# Editing a minibinder against a sulfurtransferase

Target, a sulfurtransferase sequence from Alphaproteobacteria: MSLIYADDLAPDAALKCLLEDSSTYLIDVRTKAETIFVGVPQLSNLENGVDLSEKYCLIEWQLFPSMQTNDSFIDELSARLDKWRSHDGVEAADRVLLFLCRSGVRSAYAADVATKMGCNKSYNISGGFEGDVNDGGHRSHLSGWKFTGLPWSQ

Starting binder, 68 residues: SSEAEMADAIIEEFAEMAEDVIRESDDPSRLELLLVYVEAAIPHVPPSRRGRFIRLRDRIREKLRRLQ

This is the structural model for those sequences.
């Protein structure tokens, strides 16, 4: 069984998309704990004073500490799509969504679900926020948002 | 299954993150919040992994004691 979504995007390509397309949203699917203790992409105070902070949201793919799948994921994403369409008039099929998790696994599943909901321009951010482990067991040394040098905050 | 694999990954990833926070942070408020998450996770973690979380809890408590 294969996942269906538009493509994988490197973190710098994902940021470029956010900068160039005002209807694009970044969907972090990590747990709340990860956003607190690891950090989040910083979309405020970008170059030339650009502020895209309203383009970020968190919709957990799995919950912590219960470690259960978030049964409300589709309902939460649907509510966000409705709110965004009310704001800018962009339909789900025409909106770019960028999905982010720790390493790119959970976000690929989330992008697949979004595609099945009709979000045909759903992308997975390859390497996620922290990337894969290296040979020494450490993250953010091979891939990911942090390794790419993109702005983030704790 | 992929759900079981993701649950195992989240447990391991949280433990790794917790170890980093304990090592790198001297902020009592941040450590107290981490302690809340570690304590809440213990009943949900499989028995084979529970000892690691109990050790994390004890390490956070010890560091908090030394800071205050």
């Amino acid at each position: 069984m294969s996942l269906i979504y538009a493509d994988d995007l490197a973190p710098d390509a994902a940021l470029k998309c956010l900068l160039e397309d005002s209807s694009t949203y970044l969907i972090d699917v990590r747990t709340k704990a990860e956003t607190i203790f690891v950090g989040v992409p910083q979309l405020s105070n970008l170059e030339n004073g650009v502020d895209l902070s309203e383009k970020y949201c968190l919709i957990e793919w799995q919950l912590f500490p219960s470690m259960q799948t978030n049964d409300s994921f589709i309902d939460e994403l649907s509510a966000r799509l409705d709110k965004w369409r009310s704001h800018d008039g962009v339909e789900a099929a025409d909106r770019v969504l960028l999905f982010l998790c720790r390493s790119g696994v959970r976000s690929a599943y989330a992008a697949d679900v979004a595609t099945k909901m009709g979000c045909n321009k759903s992308y997975n951010i390859s390497g996620g926020f922290e990337g894969d482990v290296n040979d020494g067991g450490h993250r953010s040394h091979l891939s990911g948002w942090k390794f790419t040098g993109l702005p983030w905050s704790q | 299954s992929s759900e079981a694999e993701m649950a195992d990954a989240i447990i391991e990833e949280f433990a790794e993150m917790a170890e980093d926070v304990i090592r790198e942070s001297d902020d009592p408020s941040r450590l107290e919040l981490l302690l809340v998450y570690v304590e809440a996770a213990i009943p949900h973690v499989p028995p084979s992994r529970r000892g690691r979380f109990i050790r994390l809890r004890d390490r956070i408590r010890e560091k908090l004691r030394r800071l205050q």

The site includes a largely hydrophobic patch at target A33, I36, F37 and V38, a loop spanning target W61 to T69, and target arginines R102, R106 and R139. Binder helix 1 runs past the loop and arginines to the patch, while helix 2 meets the patch and loop.

All structures and binding changes here are computed predictions, not measurements. Each variant is built on and compared with the current lead, initially the starting binder. Edits always refer to the binder.

## Variant 1: I10A/S29A

Q: True or false: I10A/S29A changes predicted binding very little.

A: False; predicted binding improves. In helix 1, I10 lay against target Q62, whereas the smaller A10 meets target M67. Binder E3 gains a hydrogen bond to the target T69 backbone, and the binder M6 backbone gains one to target Q62, although M6 leaves target R106 and Y109. Position 29 has no steady contact either way. Removing bulk may let helix 1 settle against the loop, but neither edit is tested alone. Both carry forward.

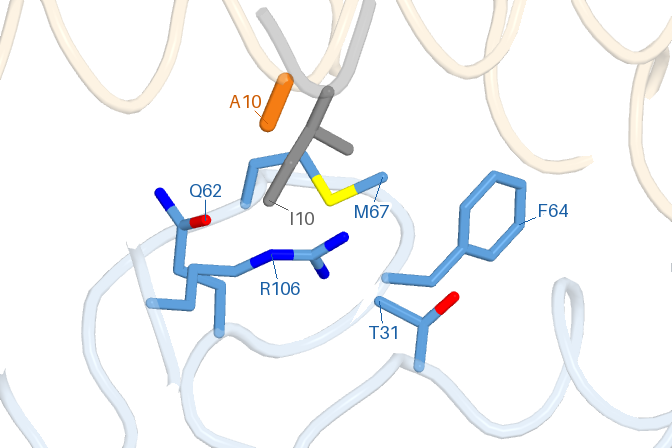
I10A near target Q62, F64 and M67, with the old side chain gray, the new one orange and target residues blue. Here and below, any dashes link polar atoms that lie close in one sampled model; only those that persist from model to model count as bonds in the text.

## Variant 2: A7V/I11N

Q: Is A7V/I11N predicted to harm or help the complex?

A: To help it. A7 touched target M67, and the larger V7 also reaches target Q68. N11 only grazes the methionine that I11 rested on, while binder F14 now packs against it. Valine and phenylalanine plausibly suit that flexible, nonpolar side chain, though the edits share the credit. This becomes the current lead.

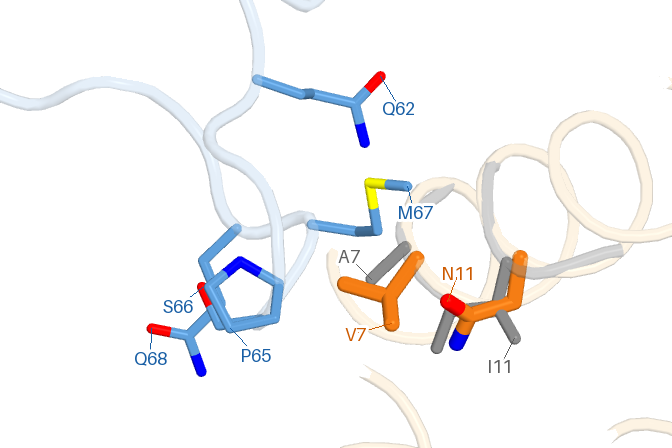
A7V and I11N beside target S66, M67 and Q68.

## Variant 3: V7S/E13Y

Q: Is V7S/E13Y an upgrade in predicted binding?

A: No, a large downgrade. Small, polar S7 loses valine's contacts with target M67 and Q68, and the binder's hydrogen bonds to target T69 and Q62 disappear. Y13 hydrogen-bonds to target E130 but gives up glutamate's salt bridge to target R106. Loosening at the loop may contribute. Neither edit is kept.

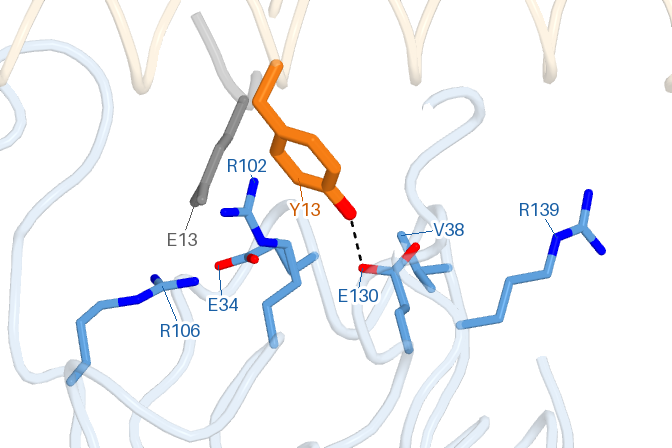
E13Y among target E34, R102, R106 and E130.

## Variant 4: M6R/H44E

Q: Does M6R/H44E tend to improve or spoil predicted binding?

A: It seems to do neither. Position 6 bonds to target Q62 through its backbone, which arginine can do as well as methionine. In helix 2, E44 rests on target P65 and S66 as histidine did. The current lead stays.

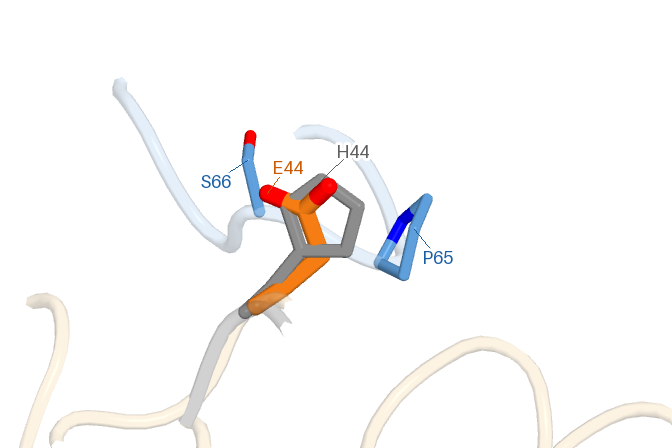
H44E next to target P65 and S66.

## Variant 5: A10L/Y37W

Q: Would A10L/Y37W make the binder worse or better in the prediction?

A: Neither. L10 keeps target M67 and adds target Q62. W37 retains tyrosine's contacts with target A33, I36, F37 and F64 and extends to target K32. The extra bulk fits without evident benefit, so a simple preference for small residues at position 10 is doubtful. The edits are dropped.

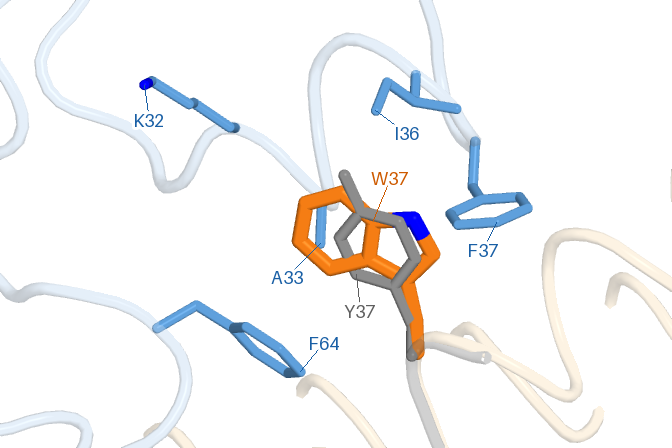
Y37W against target K32, A33, I36, F37 and F64.

## Variant 6: E13K/L34F

Q: What does E13K/L34F do to predicted affinity?

A: It lowers it sharply. K13 still touches target R102 but loses the salt bridge to target R106 and brings positive charge toward the arginines. Binder F34 lies on target F37, as leucine did. Either the charge reversal or a poorly fitting ring could be responsible, and this pair cannot separate them. The current lead stands.

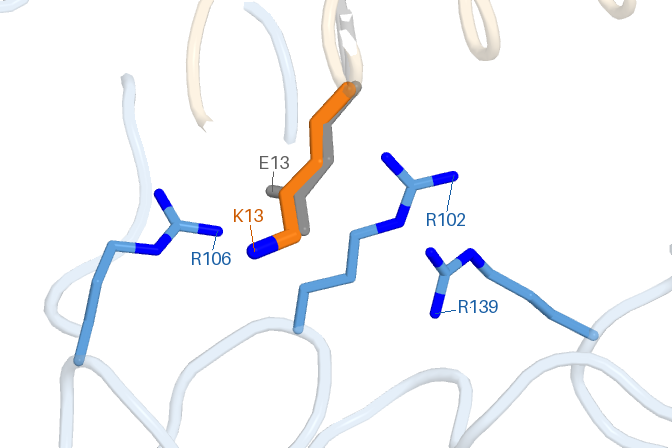
E13K facing target R102, R106 and R139.

## Variant 7: R30N/L33A

Q: True or false: R30N/L33A changes predicted binding very little.

A: True. Both shortened helix 2 side chains still touch target F37. N30 lacks arginine's hydrogen bond to that residue's backbone, suggesting that the bond is dispensable. Neither edit is adopted.

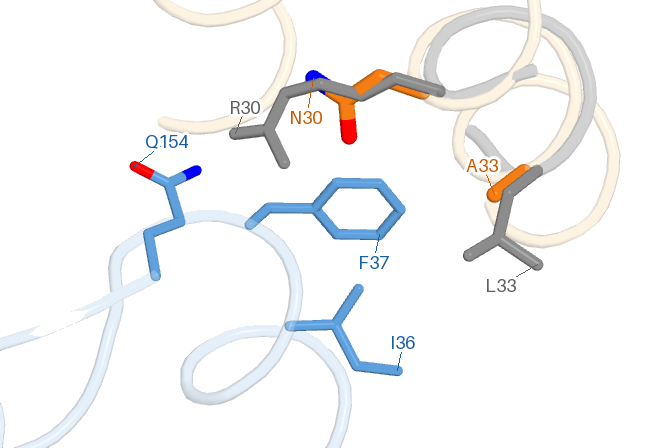
R30N and L33A near target I36 and F37.

## Variant 8: E13S/M17L

Q: Is E13S/M17L harmful or helpful to the modelled complex?

A: Neither; it is roughly neutral. S13 hydrogen-bonds to target R102, giving up the salt bridge to target R106 but also removing a negative charge near target E34. Those effects may offset each other. L17, hydrophobic like methionine, preserves contact with target E34, F37 and V38. The current lead is unchanged.

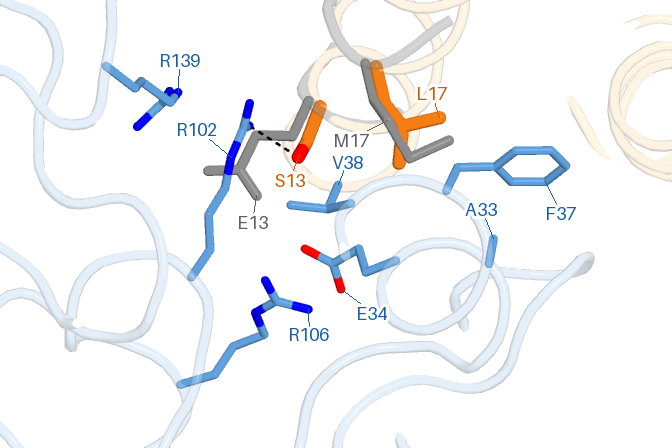
M17L and E13S near target E34, F37, V38 and R102.

## Variant 9: F14W/M17N

Q: Does the prediction make F14W/M17N an upgrade?

A: No, a downgrade. W14 keeps phenylalanine's contacts with target A33, F64 and M67 and adds target F37. N17 holds only target V38, losing target E34 and F37. A short polar residue probably covers this patch poorly, though the larger ring may also cost something. Both edits are discarded.

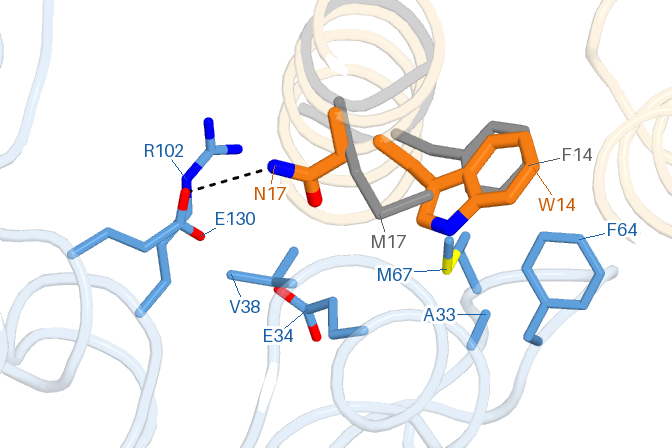
F14W and M17N near target A33, V38, F64 and M67.

## Variant 10: F14Y/L33V

Q: Is F14Y/L33V expected to improve or spoil binding?

A: To spoil it, by a wide margin. Y14 stays on target A33 and F64 but loses target M67, while V33 keeps leucine's contact with target F37. Since alanine was tolerated at binder position 33, suspicion falls on the tyrosine hydroxyl in nonpolar surroundings, although valine is also a poorer helix former. The current lead remains.

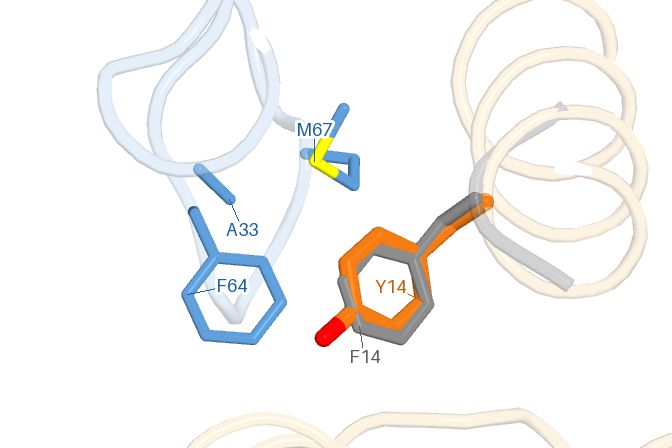
F14Y beside target A33, F64 and M67.

## Variant 11: N11E/H44L

Q: Would N11E/H44L make modelled binding worse or better?

A: Much worse. E11 presses on target M67, which asparagine only brushed, and L44 keeps histidine's contacts with target P65 and S66. Binder F14 loses target M67, and binder E3 loses its bond to the target T69 backbone. The loop fit seems disturbed, but the contacts do not reveal which edit is responsible. Neither is retained.

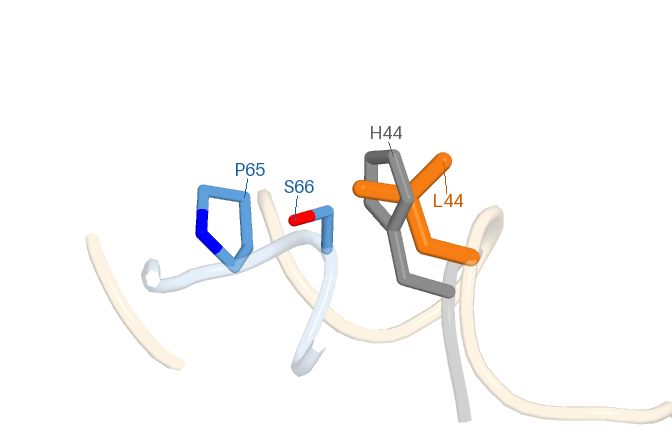
H44L alongside target P65 and S66.

## Variant 12: Y37F/A41I

Q: What does Y37F/A41I do to expected affinity?

A: It leaves it about the same. Phenylalanine at binder position 37 keeps all of tyrosine's partners, so the hydroxyl appears unnecessary. I41 extends beyond alanine's contact with target F64 to target P65 and M67, without a net gain. The current lead holds.

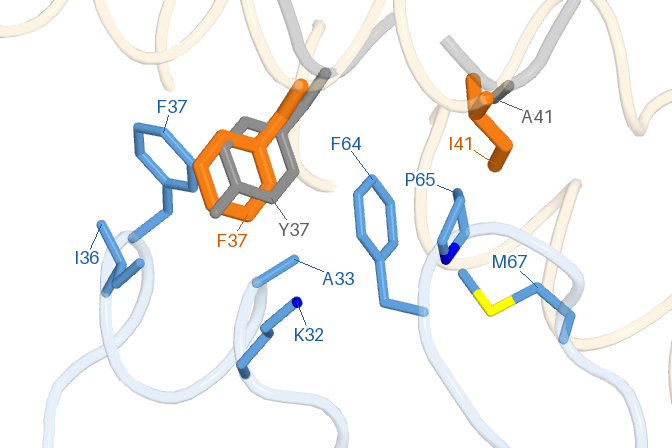
Y37F and A41I near target I36, F37, F64, P65 and M67.

## Variant 13: N11R/E16R

Q: True or false: N11R/E16R barely changes predicted binding.

A: True. R11 reaches further than asparagine, lying on target M67 and hydrogen-bonding to the target S66 backbone. R16 loses glutamate's salt bridges to target R102 and R139, while binder E13 switches from target R106 to R139. Either the new contacts compensate or the lost bridges matter little. The edits are not kept.

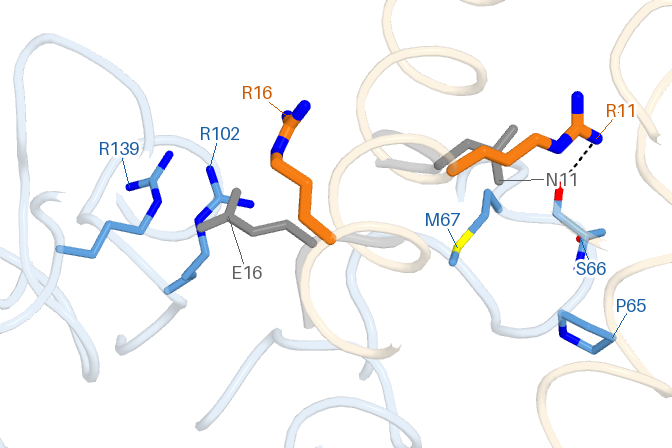
N11R and E16R with target S66, M67, R102 and R139.

## Variant 14: N11Q/E13R

Q: In the prediction, does N11Q/E13R harm or help the complex?

A: Neither, to any clear degree. Q11 remains at the fringe of the target loop. R13 replaces the salt bridge to target R106 with a like-charge approach, yet packs against target R102 and R106 and hydrogen-bonds to target Q62. Positive charge at position 13 is therefore unlikely to explain variant 6 by itself, which raises suspicion of L34F. The current lead stays.

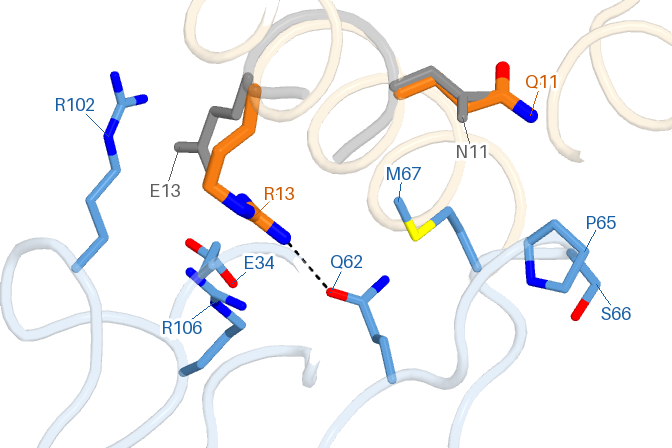
E13R and N11Q near target Q62, M67, R102 and R106.

## Variant 15: V7H/E16D

Q: Is V7H/E16D a predicted upgrade?

A: No, a downgrade. H7 keeps target Q68 but loses target M67, and the hydrogen bonds to target T69 and Q62 vanish, as they did with V7S. The shorter D16 hardly reaches target R102 and forms neither of glutamate's salt bridges. Because variant 13 tolerated losing those bridges, V7H is the likelier cause. Both edits are dropped.

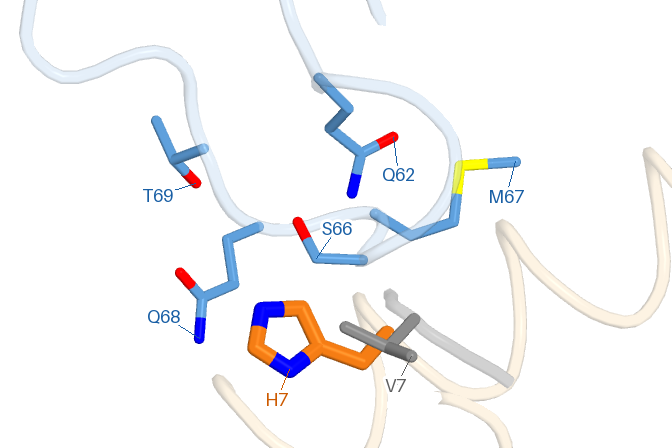
V7H beside target Q62, M67, Q68 and T69.

## Variant 16: M6L/R30F

Q: Does M6L/R30F tend to improve or spoil computed binding?

A: Apparently neither. L6 preserves the backbone bond to target Q62. F30 lies against target F37 without arginine's hydrogen bond, and pairing these aromatic rings brings no evident advantage. The current lead is retained.

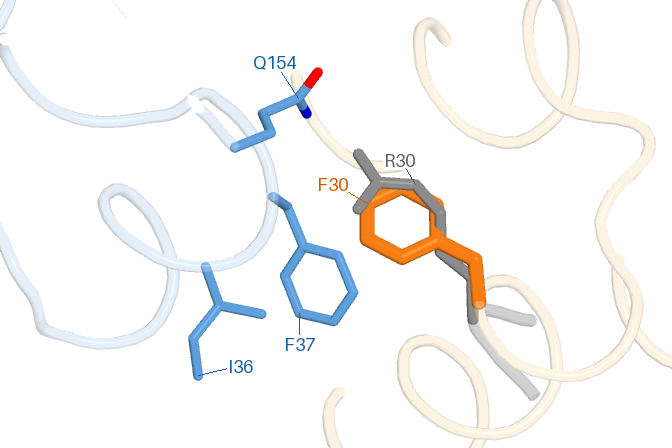
R30F near target I36, F37 and Q154.

## Variant 17: F14L/L33A

Q: Would F14L/L33A be expected to make binding worse or better?

A: Worse. L14 touches only target F64, losing target A33 and M67, while binder A33 still meets target F37. L33A was tolerated in variant 7, so F14L is the probable cause: leucine seems too small to span the surface that phenylalanine covers. Neither edit carries forward.

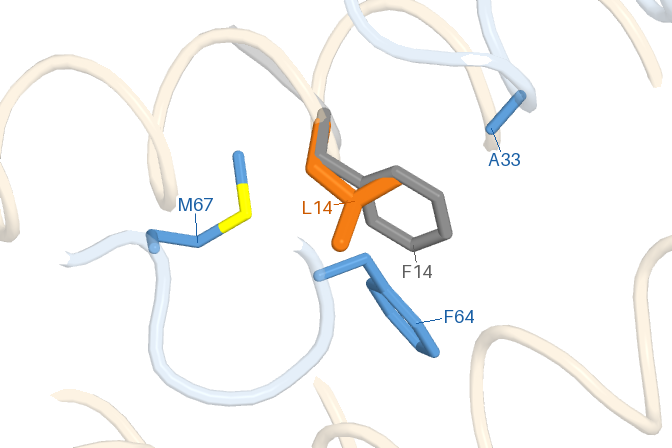
F14L among target A33, F64 and M67.

## Variant 18: L34E/Y37H

Q: What does L34E/Y37H do to predicted affinity?

A: It lowers it greatly. Binder L34 rested on target F37, and binder Y37 spanned target A33, I36, F37 and F64. The variant cannot be placed reliably on the target, so its new contacts are unknown. Charged and polar replacements plausibly suit this hydrophobic surface badly. Both are discarded.

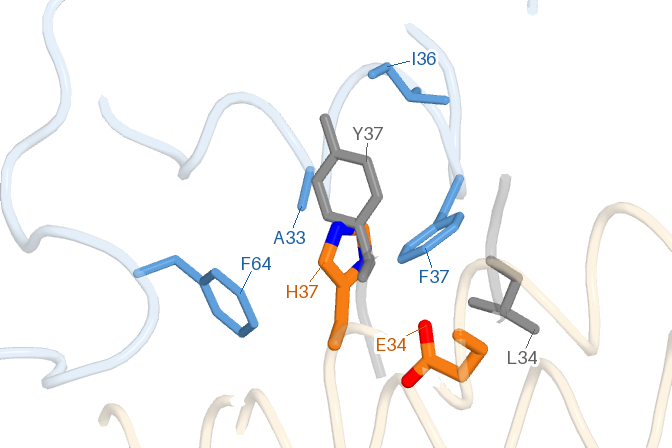
Y37H and L34E with target A33, I36, F37 and F64.

## The best design and what the predictions favor

Variant 2, carrying A7V/I10A/I11N/S29A, is the best overall. It is predicted to bind far better than the starting design, with a confidently modelled interface.

Final sequence: SSEAEMVDAANEEFAEMAEDVIRESDDPARLELLLVYVEAAIPHVPPSRRGRFIRLRDRIREKLRRLQ

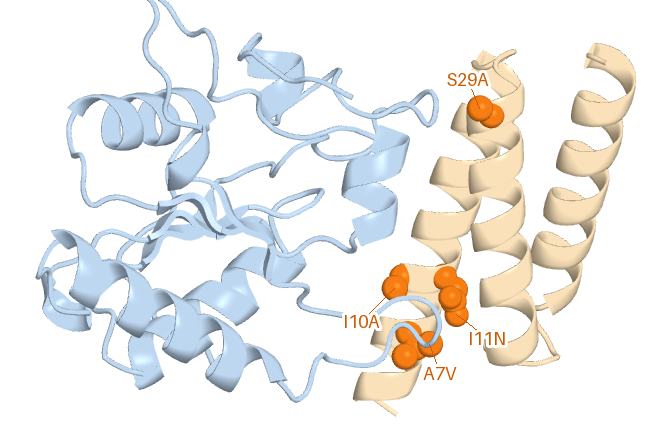
The final complex, with the target pale blue, the binder pale orange and side chains that differ from the start as orange spheres.

Because edits come in pairs, preferences at single positions are inferences. At the target loop, the predictions favor a compact hydrophobic residue at binder position 7, with valine on target M67 and Q68, accompanied by hydrogen bonds from binder E3 to target T69 and from the position 6 backbone to target Q62. They favor phenylalanine at binder position 14, spanning target A33, F64 and M67; every variant replacing it fares worse.

On the patch around target F37, they favor methionine or leucine at binder position 17, leucine at 34, and tyrosine, phenylalanine or tryptophan at 37. Binder positions 6, 10, 30, 33 and 41 allow some variety, and the individual salt bridges from binder E13 and E16 appear replaceable.

The predictions argue against serine or histidine at binder position 7 and against polar or charged residues at 17, 34 and 37. They also warn against the pairs E13K/L34F and N11E/H44L, and give no reason to add bulk merely to touch more of the target.